Researcher: The site on SufE, an Fe-S metabolism protein from Pasteurellaceae, sets aromatic rings among charged side chains. How does a 63-residue minibinder cover the rings without leaving buried charges unpaired?

Target: MDIKQSLLNAQNWEDKYRLLIQLGKTLTKPENLQDYASIPGCEVNLWAKITQNSDRTLTLSAYSEARIMNGLLAILMNEVNGKTVKQLHDFHFSDFFHELGIAQRLSSTRLNGLQQIETLLKERE

Starting binder: NEYNEELLSPEDKEQLEVFKAMRSDLKDLVAKAKDGKKKKKLEKFLRSLEKKFQAFKKRAFGQ

Modeller: The structures and binding effects here, however believable, are computed rather than measured. Initially, the binder's first helix lays V18, A21, M22, D25 and L26 across a patch of target W13, E14, Y17 and R18. Binder E14 and Q15 add hydrogen bonds.

Researcher: Suppose the binder takes M to D at position 22 and F to R at position 45. Is binding predicted to drop?

Modeller: Yes, it is predicted to drop sharply. M22 rests against target W13, E14 and Y17, while F45, on the second helix, grazes target R105. The variant has no reliable pose. Burying aspartate against rings is plausibly costly, though either mutation could be responsible.

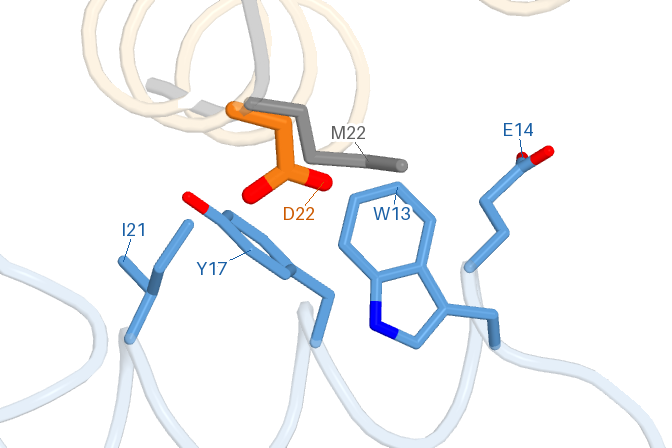
M to D at position 22, overlaid on the earlier pose, with the old side chain gray, the new orange, and target W13, E14, Y17 and I21 blue. Dashes in these pictures mark polar contacts in a single prediction; the text counts only contacts that most of the models share.

Researcher: What is expected from L to R at position 29 and L to F at position 42?

Modeller: Probably weaker binding, by prediction. These leucines, one on each helix, have no steady target contact, and the variant's placement is uncertain, so contacts don't explain it.

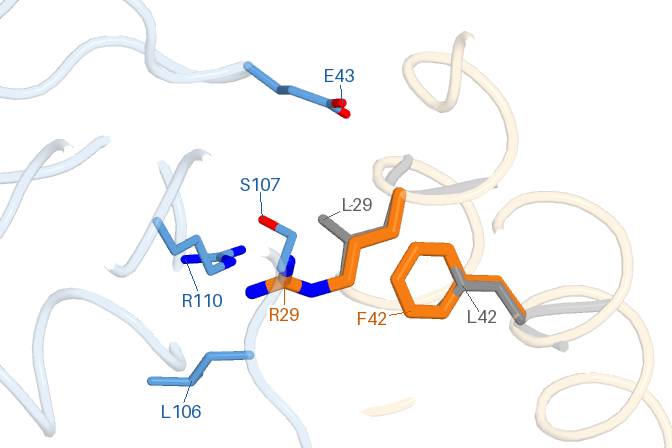
L to R at position 29 and L to F at position 42, overlaid near target E43, L106, S107 and R110.

Researcher: Do A to D at position 21, M to R at position 22 and K to Y at position 32 sacrifice strength?

Modeller: Yes, much predicted strength is lost. A21 and M22 both meet target Y17, while K32, further along that helix, has no steady partner. No dependable pose emerges, perhaps because charges replace the ring's nonpolar cover.

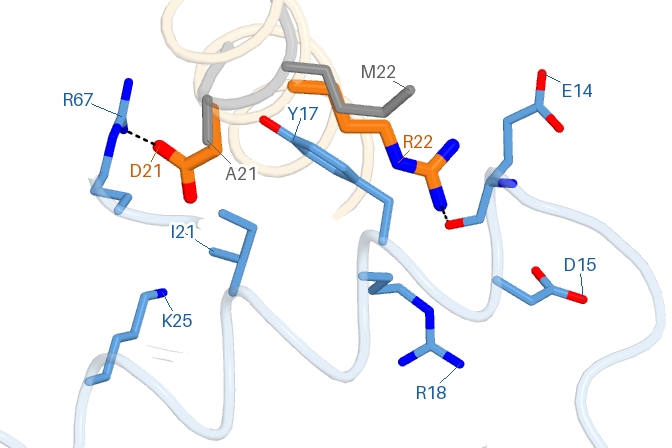
A to D at position 21 and M to R at position 22, with target E14, Y17, R18 and R67.

Researcher: Which way does affinity move with A to K at position 21, L to E at position 29 and K to R at position 38?

Modeller: Steeply downward, in the prediction. Neither L29 nor second-helix K38 consistently touches the target. Lysine may fit poorly where alanine meets target Y17, but the pose is too uncertain to tell.

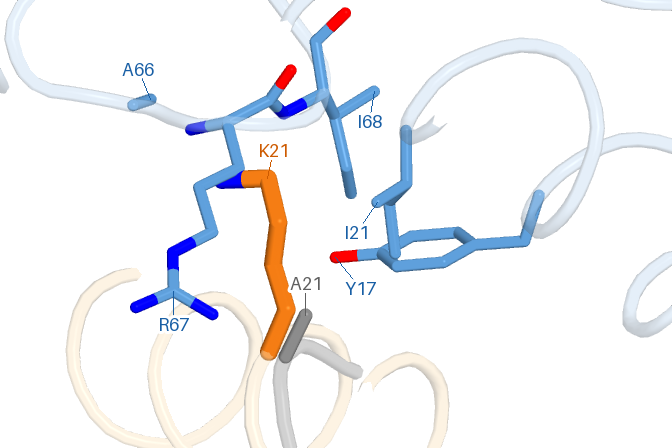
A to K at position 21, overlaid near target Y17, I21, R67 and I68.

Researcher: Assume V to L at position 18, D to L at position 25 and K to H at position 32. Does predicted binding fall?

Modeller: Yes, it is predicted to fall a long way. V18 nestles among target E14, Y17 and R18, and D25 hydrogen-bonds to that tyrosine. Leucine cannot make this bond, which may help explain why the variant finds no clear position.

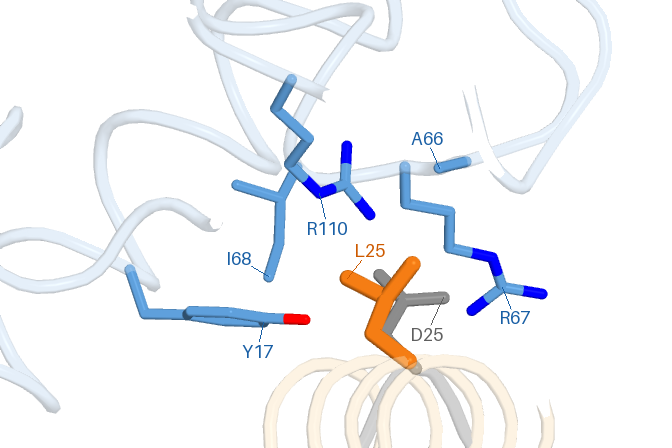
D to L at position 25, overlaid near target Y17, R67, I68 and R110.

Researcher: What should we expect from A to P at position 21, A to T at position 33 and K to T at position 38?

Modeller: Diminished binding is expected, with no settled pose. Loop residue A33, like K38, lacks a steady target partner. Proline has no backbone hydrogen-bond donor and could distort the helix beside target Y17.

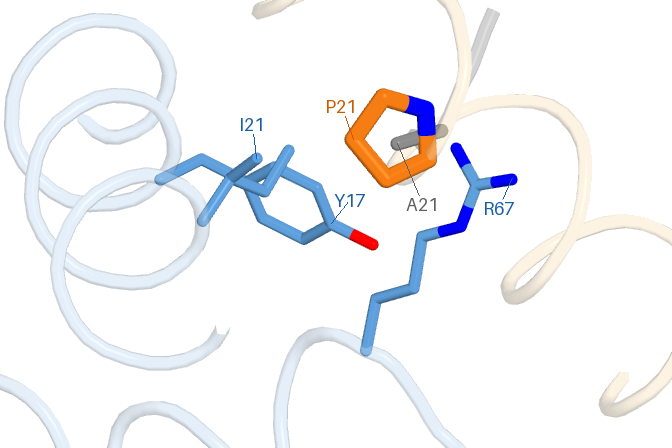
A to P at position 21, overlaid near target Y17, I21 and R67.

Researcher: Do L to R at position 29 and F to A at position 45 cost strength?

Modeller: Yes, predicted strength declines. Only F45's glancing contact with target R105 is at stake, and the new pose is unreliable. Both variants carrying R29 fare worse, possibly through repulsion from target arginines, but neither isolates it.

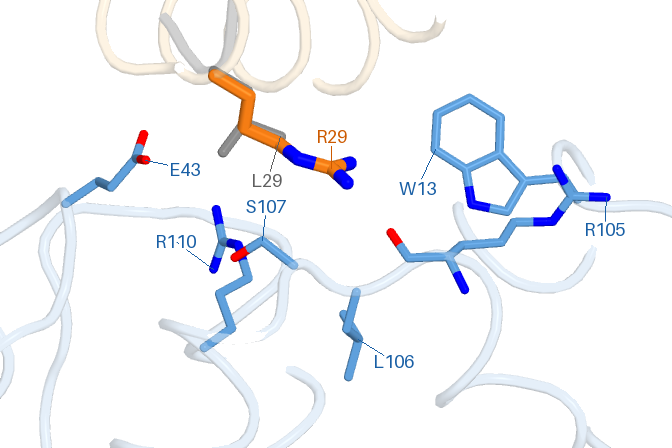
L to R at position 29, overlaid near target W13, R105, L106 and R110.

Researcher: Where does affinity go with L to E at position 29 and F to V at position 45?

Modeller: It is predicted to stay about level. E29 now leans on target R105, while V45 loses phenylalanine's faint touch there. The effects may be small or may cancel. The starting binder remains the working design.

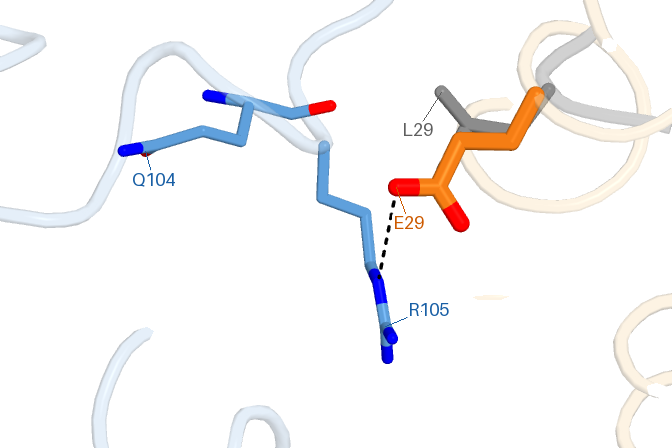
L to E at position 29 beside target Q104 and R105, with the old binder overlaid on the new pose.

Researcher: Take E to D at position 14, E to N at position 17 and A to I at position 21. Is binding predicted to weaken?

Modeller: Yes, it is predicted to weaken. Binder E14 reaches target R18 and Q22, and binder E17 skims target I21. Shorter side chains may fall short, and isoleucine may crowd target Y17, but no trustworthy pose confirms either idea.

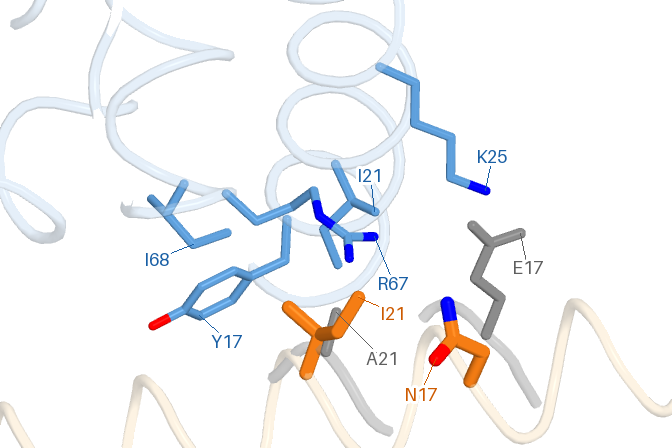
A to I at position 21 and E to N at position 17, with target Y17, I21, K25 and R67.

Researcher: What is the likely result of D to L at position 25 and L to D at position 26?

Modeller: Reduced binding is expected. The swap removes the group that hydrogen-bonds to target Y17 and puts charge where leucine meets target W13. The pose is unresolved, but the order of polar and nonpolar residues seems to matter.

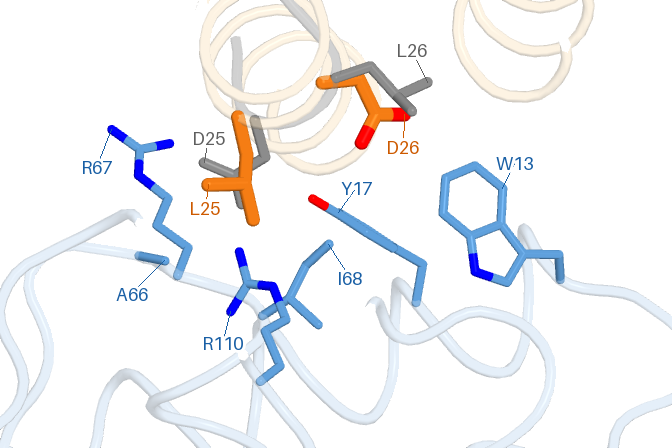
D to L at position 25 and L to D at position 26, overlaid near target W13, Y17 and R110.

Researcher: Do K to E at position 41 and F to A at position 45 sacrifice strength?

Modeller: No, predicted strength improves greatly, and this becomes the working design. On the second helix, position 41 still has no steady contact, and position 45 still only grazes target R105. Binder L26 gains packing against R105, while binder E14 loses its hydrogen bond to target Q22. Less bulk and positive charge may help the binder settle beside the arginine. Neither mutation earns sole credit, and A45 also appears in a weaker variant with R29.

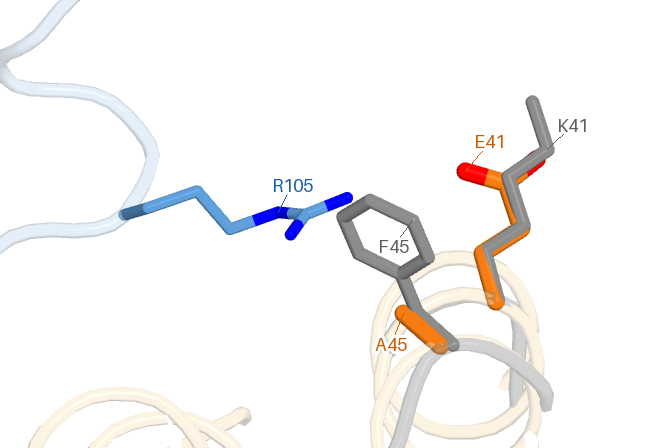
K to E at position 41 and F to A at position 45 with target R105, the old binder overlaid on the new pose.

Researcher: Which direction does affinity take with V to D at position 18, D to A at position 25 and A to Y at position 45?

Modeller: Far downward, as modelled. In the working design, D25 hydrogen-bonds to target Y17 and forms a salt bridge with target R110. Alanine can do neither. Aspartate puts charge where V18 meets target Y17 and I21, and tyrosine restores bulk near target R105. With no credible pose, all three remain suspects.

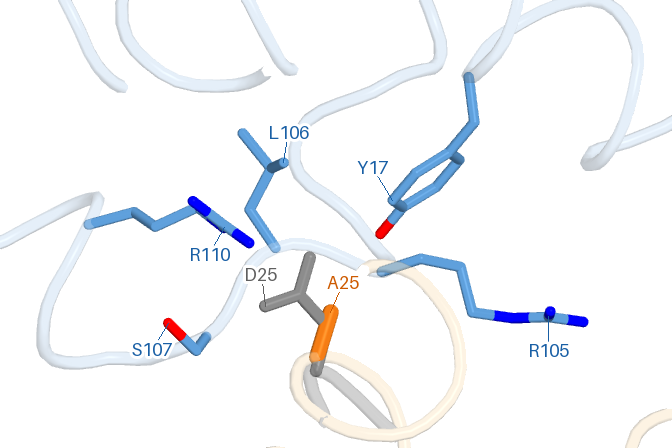
D to A at position 25, overlaid near target Y17, L106, S107 and R110.

Researcher: Assume L to E at position 29 and A to Q at position 45. Is binding predicted to drop?

Modeller: Yes, the predicted drop is large. E29 trades leucine's packing on target R105 for a salt bridge, and Q45 hydrogen-bonds to the same arginine. Binder E14 regains its bond to target Q22. However, binder E17, F19 and D25 lose packing against target I21, E14 and R110, respectively. The new polar bonds apparently cannot repay that loss.

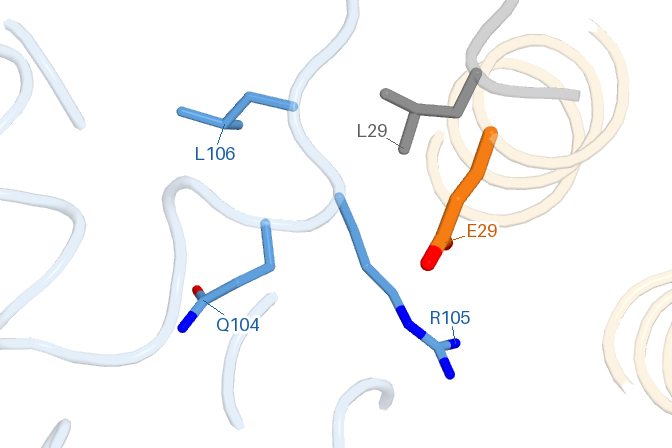
L to E at position 29, with target Q104, R105 and L106.

Researcher: What is expected from D to P at position 25, K to R at position 32 and A to Q at position 45?

Modeller: Much weaker binding is predicted, with no convincing pose. Proline removes D25's bonds to target Y17 and R110 and may bend the helix. K32's hydrogen bond to target S108 and A45's light touch on target R105 are also at stake.

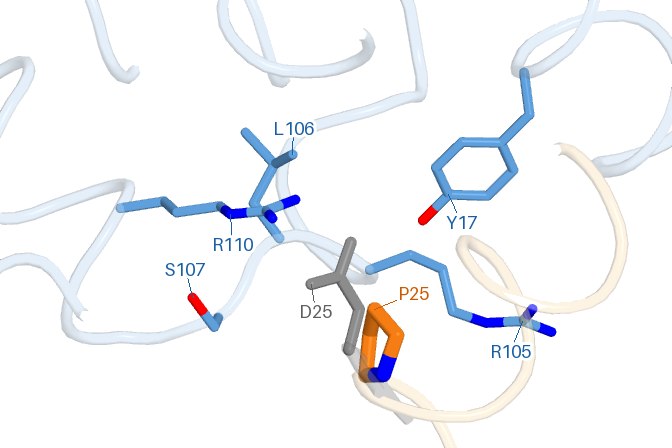
D to P at position 25, with target Y17, L106, S107 and R110.

Researcher: Do D to E at position 28, L to A at position 29 and A to V at position 60 cost strength?

Modeller: Yes, a great deal of predicted strength is sacrificed. On the first helix, E28 keeps aspartate's contacts with target S107 and S108, and position 60, on the second helix, stays unengaged. A29 loses target R105, while binder F19 and D25 again lose packing on target E14 and R110. Leucine's reach may matter in this working design, though it isn't tested alone.

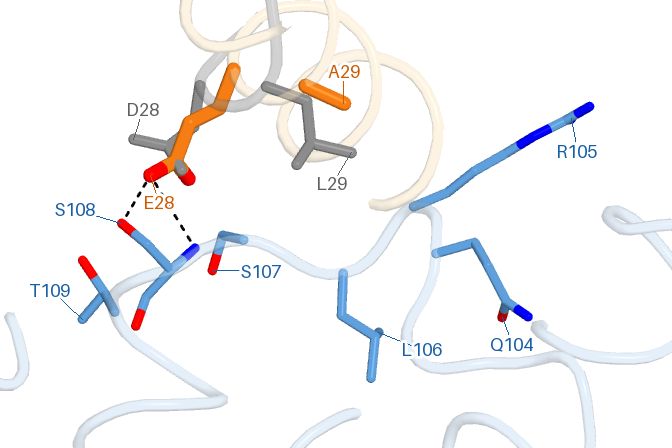
D to E at position 28 and L to A at position 29, with target R105, S107 and S108.

Researcher: Which way does affinity move with Q to T at position 15, F to Y at position 19 and K to R at position 20?

Modeller: Upward, by prediction, so these first-helix mutations are kept. T15 retains the hydrogen bond to target R18 but loses the one to target E14, which Y19 now only brushes. Position 20 remains unengaged. Binder E14 gains packing and a hydrogen bond with target Q22, which may contribute.

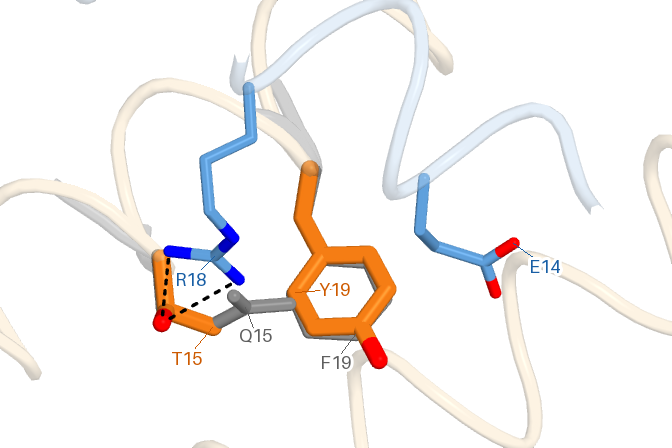
Q to T at position 15 and F to Y at position 19, with target E14 and R18.

Researcher: Which design is best overall?

Modeller: That one, carrying T15, Y19, R20, E41 and A45. It has a confidently modelled interface and is predicted to bind far better than the start.

Final binder: NEYNEELLSPEDKETLEVYRAMRSDLKDLVAKAKDGKKKKELEKALRSLEKKFQAFKKRAFGQ

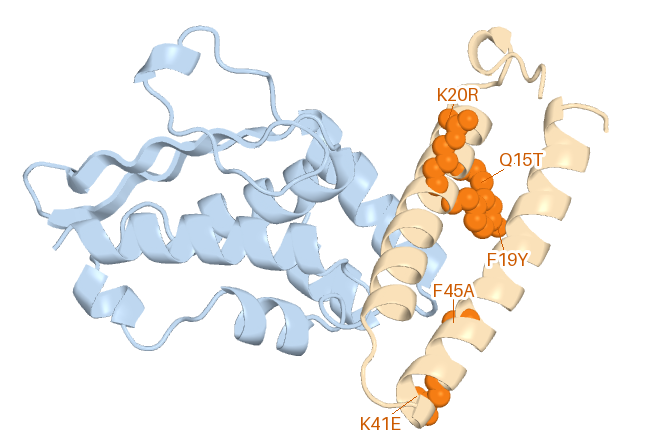
The final complex, target pale blue and binder pale orange, with side chains that differ from the start as orange spheres.

Researcher: What does this target want from a binder?

Modeller: The predictions favor a first helix with nonpolar V18, small A21 and M22 around target Y17, and leucines 26 and 29 against target R105. Binder D25 links target Y17, S107 and R110, while binder D28 and K32 hydrogen-bond to target S108. Acidic binder residues 14 and 17 pair with target R18, K25 and R67, and binder K52 with target E14. Glutamate at binder position 41 together with alanine at 45 is also favored. With the caveat that mutations come in groups, the predictions argue against charge at binder positions 18, 21, 22 and 26, proline in that helix, losing D25, and trading packing for extra polar bonds.